Sequence variants of a nanobody against diphthamide biosynthesis protein 3

The target was diphthamide biosynthesis protein 3 from ants (Formicidae), possibly a single domain of it: MSRLDYYDEVEIEDFEYDEDEEVYYYPCPCGDQFQISLSDLAAGEEEVTCPSCSLVIKVIYDKEIFRIKQEELERKSDKKELATQQV

The starting nanobody, numbered sequentially along its chain, was: QVQLQESGGGLVQAGGSLRLSCTTSGFTDDNYYGSWFRQAPGEEREFVGAIRMRNGRADYADSVKGRFTISRDNAKNTFYLQMNSLKTEDTAVYYCAALYRYRDPSRKAEHEWYWGQGTQVTVSS

Here is the predicted structure of the unmutated complex.
């Protein structure tokens, strides 16, 4: 259920992605930045709070795409672990 | 050409109220955040609060919560800062600002800050 009192709703495509940290950033009107990790998005998180001013925004994105990516990484890791045990 | 202009500053006694206005011109839509900042002499600029012009949602710095209210009137291209229960530490130059999001044909999101000139608010004991 969506909050009716979000400060803003922002599409993930409007965030800047930091590939090294795996974190998305969006500017806050207080001068700080909103940030949400790739793993949080894969877990279905859609709310981000600014660390300085506590404003809350909703992130608009395709949760299935992020969930599928995370599940594929987990399946690849499980398959690699299983193959090691069989030797 | 984008311009922001504050008005409504002045001298007020502690415990009093004052309302500031920020009139914008040159924006083509309401897809921006209207913000208030303040700066006392020799201090860094301090965030006071902001409003999302499209939906009217506002939030505030802890130091002014419960005393200050931000509102907007999109028909007048204006947003406001209502200051109640003023204290001497609220004395500062108040700036309105806008954080505007441009949608670039290349699909790169860009944000730009626009600033007013500032208006003096002085709270006397």
């Amino acid at each position: 259920m969506s909050r009716l009192d979000y400060y803003d709703e922002v599409e993930i495509e409007d965030f800047e992605y930091d590939e090294d940290e795996e974190v998305y950033y969006y500017p806050c009107p207080c001068g700080d930045q909103f940030q949400i990790s790739l793993s949080d998005l894969a877990a279905g998180e859609e709310e981000v709070t600014c660390p300085s001013c506590s404003l809350v925004i909703k992130v608009i994105y395709d949760k299935e795409i992020f969930r599928i990516k995370q599940e594929e990484l987990e399946r690849k890791s499980d398959k690699k672990e299983l193959a090691t045990q069989q030797v | 050409q984008v311009q922001l202009q504050e008005s409504g500053g002045g001298l007020v006694q502690a415990g009093g109220s004052l309302r500031l206005s920020c009139t914008t011109s040159g924006f083509t839509d309401d897809n921006y955040y209207g913000s208030w900042f303040r700066q006392a002499p020799g201090e860094e600029r301090e965030f006071v609060g902001a409003i999302r012009m499209r939906n009217g949602r506002a939030d505030y710095a802890d130091s002014v919560k419960g005393r200050f209210t931000i509102s907007r009137d999109n028909a007048k291209n204006t947003f406001y800062l209502q200051m109640n229960s003023l204290k001497t530490e609220d004395t500062a130059v108040y700036y309105c600002a806008a954080l505007y999001r441009y949608r670039d044909p290349s699909r790169k999101a860009e944000h730009e800050w626009y600033w007013g000139q500032g208006t003096q608010v002085t709270v006397s004991s």

Every structure and every effect on binding reported here came from computation, and none from experiment.

Step 1. The predicted effect of p.Asp59Gln/p.His111Tyr on binding, judged against the starting design, was neutral. In CDR2, Gln59 kept the aspartate's contact with target Leu55 and also reached target Tyr7. In CDR3, Tyr111 still lay against target Pro27 but lost the histidine's packing and hydrogen bond with target Tyr26. Binder Arg57 gained a hydrogen bond to the backbone of target Tyr6. Gains and losses may have cancelled, and the starting design remained the incumbent, the best design so far.

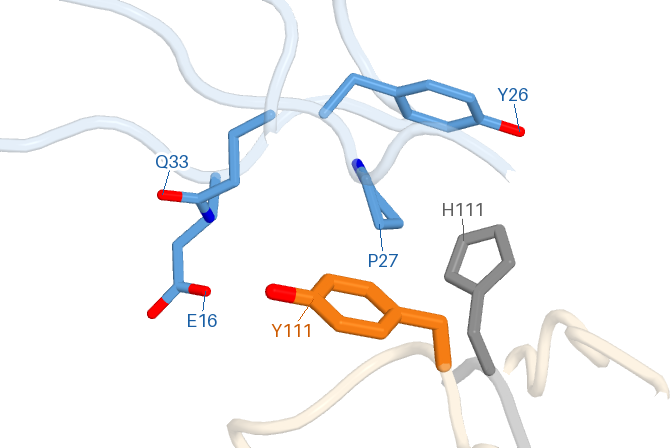
The p.His111Tyr site near target Glu16, Tyr26 and Pro27, with the old side chain gray, the new one orange and target residues blue. The close-ups each come from a single predicted structure, whose polar contacts are dashed; the text follows the consensus of the predictions, so the two can differ.

Step 2. With p.Tyr33Val/p.Ala109Lys introduced, predicted affinity fell sharply. In the incumbent, Tyr33 of CDR1 nestled among target Tyr7, Asp8, Tyr26 and Pro29 and hydrogen-bonded to that aspartate, while Ala109 of CDR3 only grazed target Glu16. The variant could not be placed reliably on the target, so its contacts were unknown. Removal of the well-connected tyrosine was a plausible cause, although the lysine could have contributed.

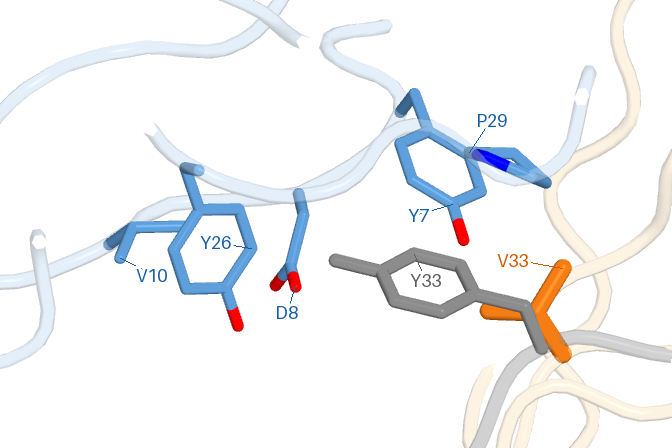
The p.Tyr33Val site with target Tyr7, Asp8, Tyr26 and Pro29.

Step 3. When placed in the incumbent, p.Arg52Leu seemed inconsequential for predicted binding. This CDR2 position kept its backbone hydrogen bond to target Tyr7 and its contact with target Asp8, but gave up packing against the former and a salt bridge to the latter. The bridge from binder Arg101 to target Asp14 also disappeared. A positive charge at position 52 thus appeared dispensable, perhaps because salt bridges often barely repay the cost of shedding water. The incumbent stayed.

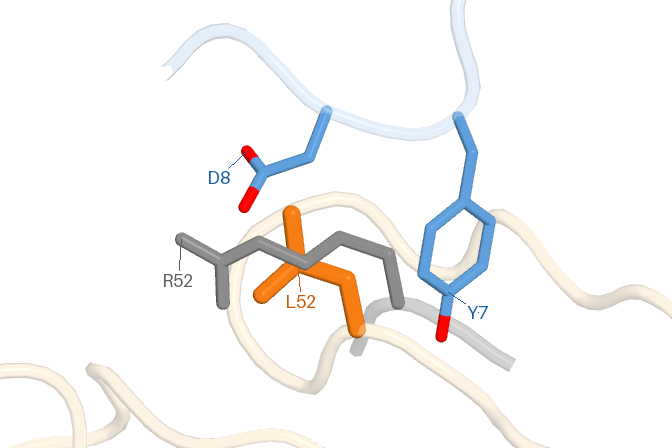
The p.Arg52Leu site beside target Tyr7 and Asp8.

Step 4. Carrying p.Tyr33Phe/p.Ala50Met, the binder was predicted to attach far less firmly, and the pair was dropped. Phenylalanine lacked the hydroxyl that Tyr33 could offer target Asp8, while methionine added bulk where Ala50 of CDR2 had rested against target Pro29. Either a lost hydrogen bond or crowding might have been responsible, but no trustworthy model of the complex emerged to distinguish them.

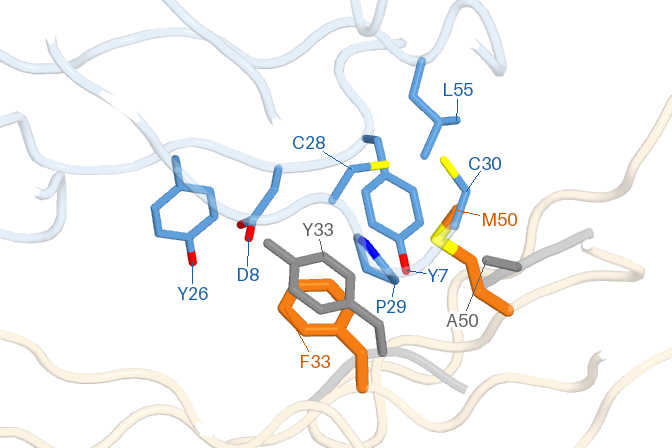
The p.Tyr33Phe/p.Ala50Met sites with target Tyr7, Asp8, Tyr26, Pro29 and Cys30.

Step 5. The p.Arg52Leu/p.Arg57Asn variant, built from the incumbent, was the stronger predicted binder and replaced it. Leu52 kept the backbone hydrogen bond to target Tyr7 and touched target Tyr7 and Asp8. Also in CDR2, Arg57 had leaned on target Asp5 and Tyr7, whereas Asn57 kept the tyrosine contact and hydrogen-bonded to the backbone of target Tyr6. Binder Arg101 moved its salt bridge from target Asp14 to Asp8. Since Leu52 alone had been neutral, the gain probably depended on Asn57, whose short amide may have suited the target's backbone.

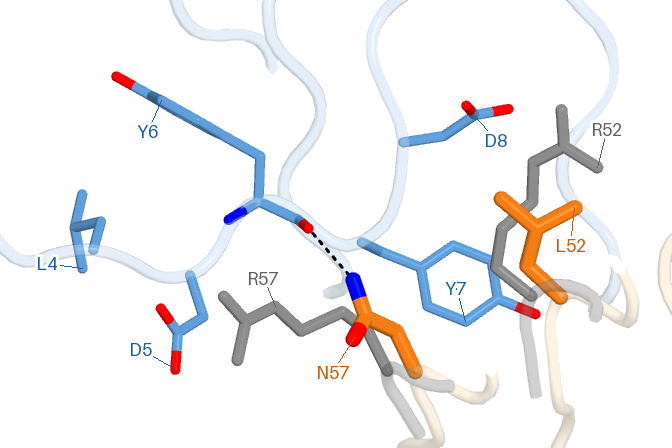
The p.Arg52Leu/p.Arg57Asn sites along target Asp5, Tyr6, Tyr7 and Asp8.

Step 6. The computed effect of p.Arg101Val on binding, judged against the new incumbent, was an improvement. This CDR3 position exchanged its salt bridge with target Asp8 for nonpolar contact with target Tyr26 and Pro27. Binder Leu99 reached target Pro29, and binder Ala109 gained contact with target Phe15 and a main-chain hydrogen bond to the backbone of target Asp14. A compact hydrophobic residue apparently let the loop settle against the target. Val101 was carried forward.

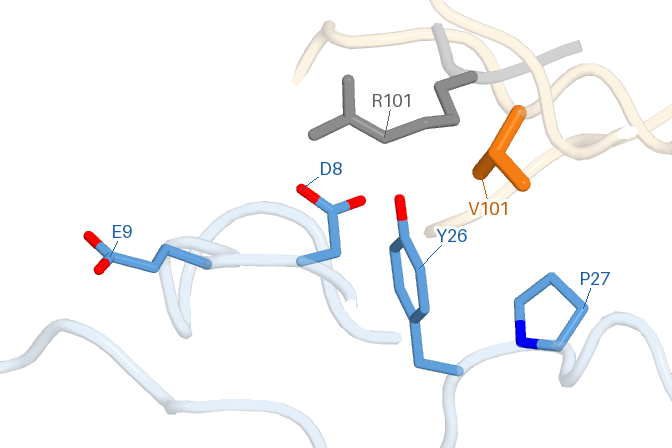
The p.Arg101Val site with target Asp8, Tyr26 and Pro27.

Step 7. With p.Tyr33Ile/p.Asn57Arg introduced, modelled affinity fell steeply, and the incumbent stood. Binder Tyr33 had hydrogen-bonded to target Asp8 and lain against it and target Pro29, while binder Asn57 had held the backbone of target Tyr6. The variant's orientation was too uncertain to assign new contacts. It both removed the aromatic ring and reversed an accepted mutation, so this step could not apportion the loss.

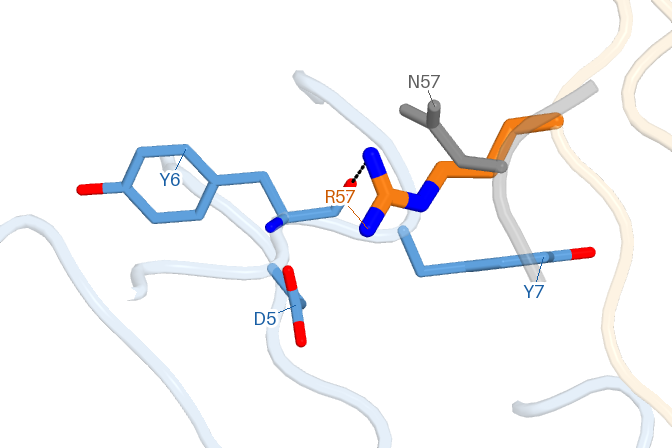
The p.Asn57Arg site beside target Asp5, Tyr6 and Tyr7.

Step 8. Placed in the incumbent, p.Leu99Lys/p.Lys108Val seemed unfavorable to predicted binding and was not kept. In CDR3, Leu99 had covered target Pro27, Cys28 and Pro29, of which Lys99 retained only Pro27. Val108 lost the original lysine's contact with target Glu16. The binder also shifted, its Tyr33 leaving target Asp8 for target Pro27 and Cys28. A charge on the nonpolar proline patch may have prompted this movement, though neither mutation was tested alone.

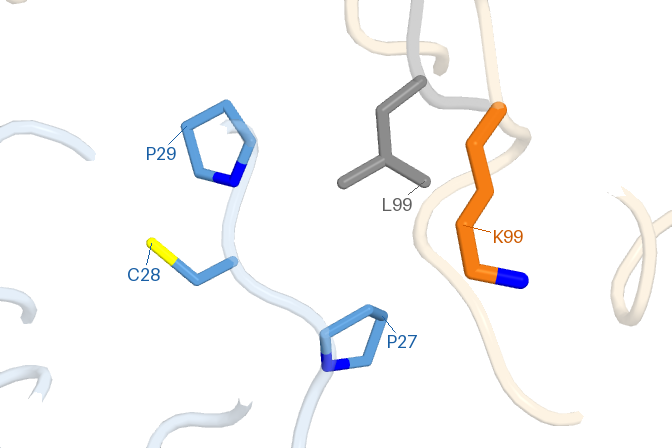
The p.Leu99Lys site with target Pro27, Cys28 and Pro29.

Step 9. Carrying p.Arg107Gly/p.Lys108Arg, the binder was expected to attach more firmly, and it became the incumbent. The contacts of these CDR3 residues did not explain the gain: Arg107 had no stable partner, Gly107 merely brushed target Glu13, and Arg108 lost the lysine's contact with target Glu16. Elsewhere, binder Tyr33 gained packing and a hydrogen bond with target Tyr26, and binder Asn57 bonded to the backbone of target Tyr7, although binder Ala109 lost its bond to target Asp14. The benefit may have come indirectly through loop shape.

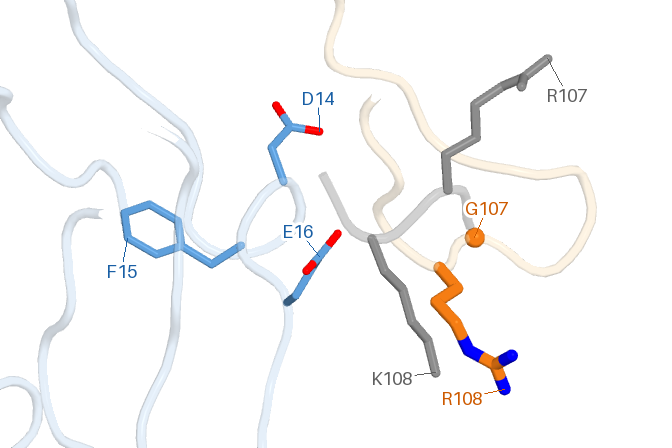
The p.Arg107Gly/p.Lys108Arg sites near target Asp14, Phe15 and Glu16.

Step 10. The p.Ser35Tyr/p.Leu52Ile variant, built from the incumbent, was by far the weaker predicted binder and was set aside. Ser35 of CDR1 had hydrogen-bonded to the backbone of target Pro29, whereas Tyr35 only pressed against that residue. Ile52 touched target Tyr7 and Asp8 but lacked the leucine's backbone hydrogen bond. Despite new CDR3 contacts, framework residues Phe37 and Phe47 both lost target Cys30, and Phe47 lost target Cys53 too. The bulky tyrosine may have propped the framework away, with the isoleucine possibly adding to the cost.

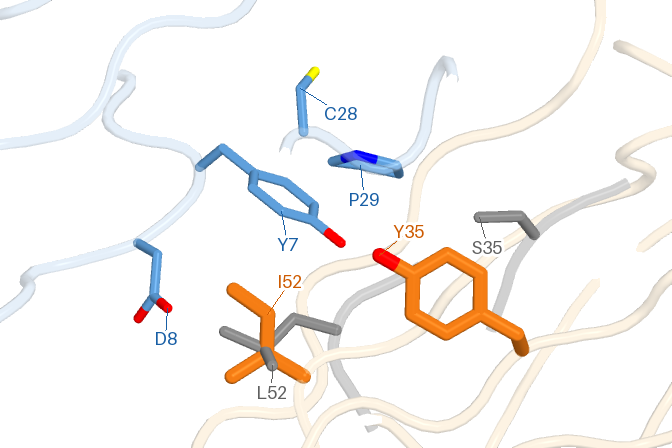
The p.Ser35Tyr/p.Leu52Ile sites with target Tyr7, Asp8, Cys28 and Pro29.

Step 11. The effect of p.Asn55Asp/p.Glu110Lys on computed binding was neutral, leaving the incumbent in place. Asn55 of CDR2 had skimmed target Tyr7, and Asp55 made no lasting contact. In CDR3, Lys110 removed a like-charge pairing with target Glu16 but scarcely reached that residue. Both positions seemed too peripheral to matter much, although opposing effects could not be excluded.

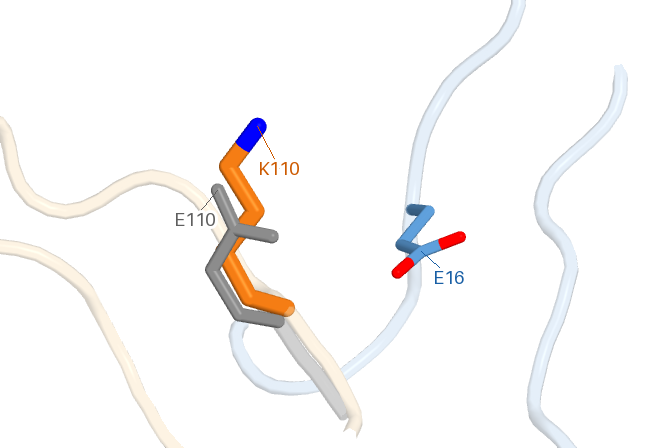
The p.Glu110Lys site beside target Glu16.

Step 12. With p.Leu99Ile introduced, predicted affinity fell, so leucine was retained. Leu99 had spanned target Pro27 and Pro29, but its isomer reached only the first. Binder Phe47 lost target Cys53, and the hydrogen bonds from binder Ile51 to target Tyr7 and binder His111 to target Glu16 vanished. New contacts, including those with target Asp14, did not compensate. Lysine had also missed target Pro29, suggesting that this site needed leucine's shape as well as its hydrophobicity.

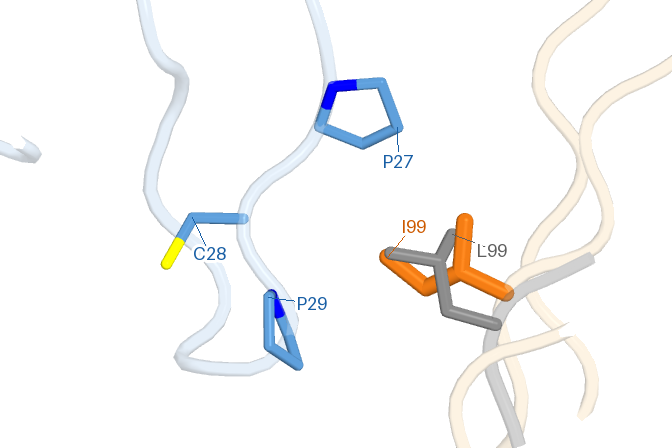
The p.Leu99Ile site with target Pro27, Cys28 and Pro29.

Step 13. On its own in the incumbent, p.Tyr33Ile seemed strongly unfavorable to modelled binding and was rejected. Isoleucine still touched target Tyr7 and Pro29 but lost the tyrosine's packing and hydrogen bonds with target Asp8 and Tyr26. The backbone bonds from binder Ile51 and Leu52 to target Tyr7 also went. This single mutation suggested that hydrophobic bulk could not replace a long, flat ring with a polar tip, consistent with the earlier losses involving position 33.

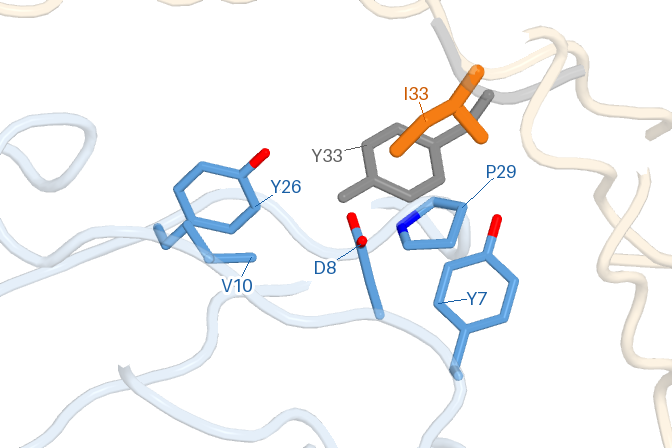
The p.Tyr33Ile site among target Tyr7, Asp8, Tyr26 and Pro29.

Step 14. Carrying p.Tyr33Arg/p.Trp113Phe, the binder was predicted to hold the target much less firmly, and neither mutation was kept. Arg33 formed a salt bridge with target Asp8 and a hydrogen bond with target Tyr26, but supplied none of the tyrosine's packing. In CDR3, Phe113 kept the tryptophan's contact with target Pro29 and lost target Gly31. The CDR2 backbone bonds to target Tyr7 disappeared again. Polar contacts alone seemed insufficient at position 33, though the smaller ring at 113 may have shared responsibility.

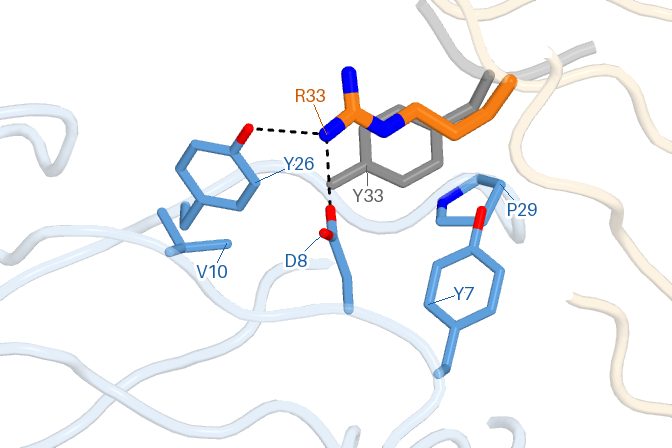
The p.Tyr33Arg site among target Tyr7, Asp8, Tyr26 and Pro29.

Step 15. The p.Val101Trp variant, built from the incumbent, was much the weaker binder in the prediction, so valine stayed. Tryptophan preserved the contacts with target Tyr26 and Pro27 and even hydrogen-bonded to that tyrosine. However, binder Tyr33 lost its own bond to the same residue, binder Ile51 lost its bond to target Tyr7, and binder Leu99 left target Pro29. The large indole probably made its new interaction at the expense of better-placed neighbors.

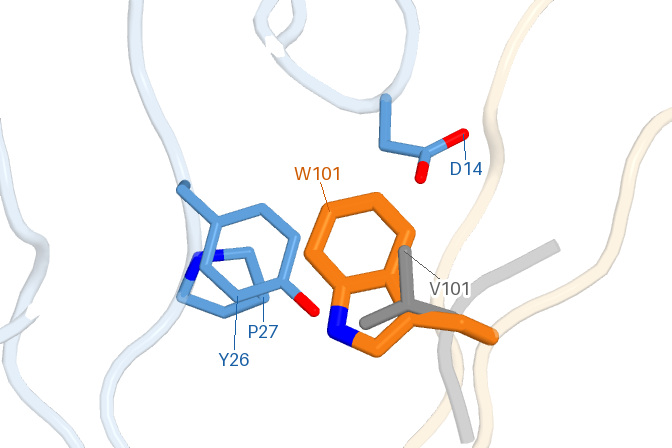
The p.Val101Trp site with target Asp14, Tyr26 and Pro27.

Step 16. The effect of p.Asn57Pro/p.Arg103Trp on predicted binding was a large reduction, and the incumbent was unchanged. Pro57 still touched target Tyr7 but, lacking a hydrogen-bond donor or polar side chain, lost the bonds to the backbone of target Tyr6 and Tyr7. In CDR3, Arg103 had formed salt bridges with target Glu11 and Asp14. Trp103 lay against target Glu13 and Asp14 and hydrogen-bonded to the latter, but offered no charge. Either loss could have mattered.

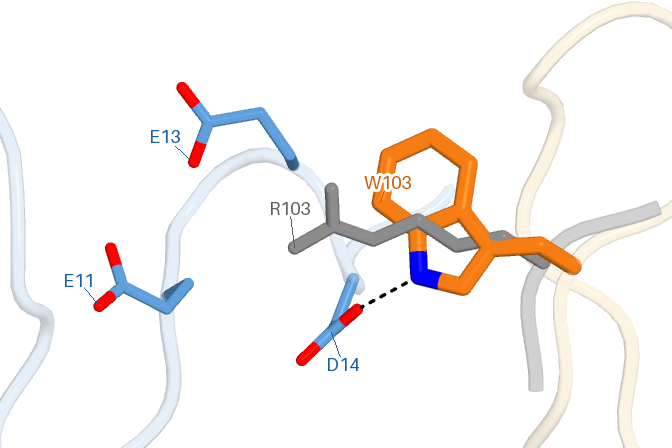
The p.Arg103Trp site near target Glu11, Glu13 and Asp14.

Step 17. With p.Arg103Glu/p.His111Phe introduced, computed affinity fell far below the incumbent's, and the pair was discarded. Glu103 lost the arginine's salt bridges and found no stable partner, plausibly because target Glu11, Glu13 and Asp14 repelled it. Phe111 contacted target Tyr26 and Pro27 but could not reproduce the histidine's hydrogen bond to target Glu16. Binder Leu99 and Val101 also lost packing, so the damage seemed to extend along CDR3.

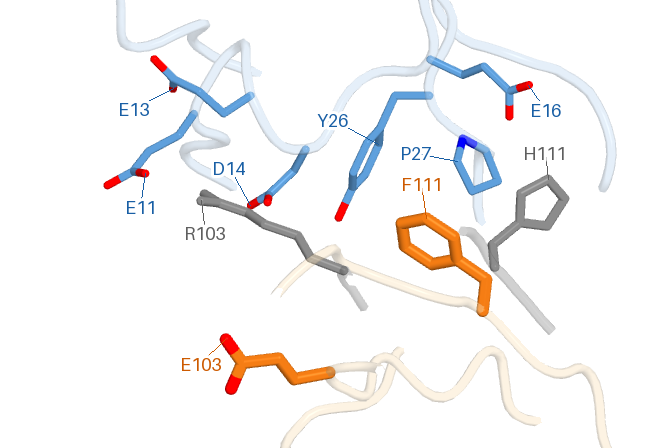
The p.Arg103Glu/p.His111Phe sites with target Glu11, Asp14, Glu16, Tyr26 and Pro27.

The best design overall was the incumbent from step 9, carrying p.Arg52Leu/p.Arg57Asn/p.Arg101Val/p.Arg107Gly/p.Lys108Arg. Its predicted binding was far better than that of the start, and its interface was modelled with confidence. Its sequence was: QVQLQESGGGLVQAGGSLRLSCTTSGFTDDNYYGSWFRQAPGEEREFVGAILMRNGNADYADSVKGRFTISRDNAKNTFYLQMNSLKTEDTAVYYCAALYVYRDPSGRAEHEWYWGQGTQVTVSS

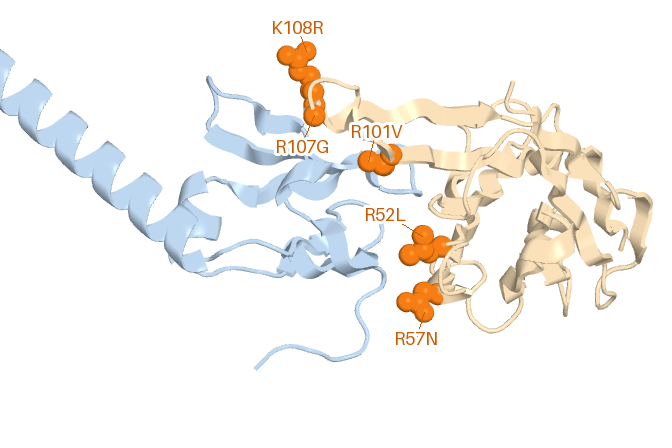
The whole final complex, with the target pale blue, the binder pale orange and the side chains that differ from the start as orange spheres.

The predictions favored a binder built around Tyr33, whose ring and hydroxyl together engaged target Tyr7, Asp8, Tyr26 and Pro29. Every variant that replaced it fared far worse, although only isoleucine was tested alone. Over target Tyr26 to Pro29, they favored closely fitted nonpolar side chains: leucine over isoleucine at binder position 99, and valine over arginine or tryptophan at 101. The best design also kept the small Ser35 and Ala50 against target Pro29, with the aromatic Phe37, Phe47 and Trp113 covering target Pro29 to Gly31.

Along target Tyr6 to Asp8, the predictions favored backbone hydrogen bonding through binder Asn57 and the main chain of Ile51 and Leu52, with no need for a charge at 52. They were also consistent with keeping binder Arg103 opposite target Glu11 and Asp14, and binder His111 near target Glu16, though that evidence came from paired mutations. Gly107 and Arg108 helped as a pair, for unclear reasons. The changes to avoid, on these predictions, were removing Tyr33, overfilling position 101 and shortening the reach of position 99, and more tentatively enlarging 35 or 50, charging the proline patch, or facing the target's acidic residues with another acid.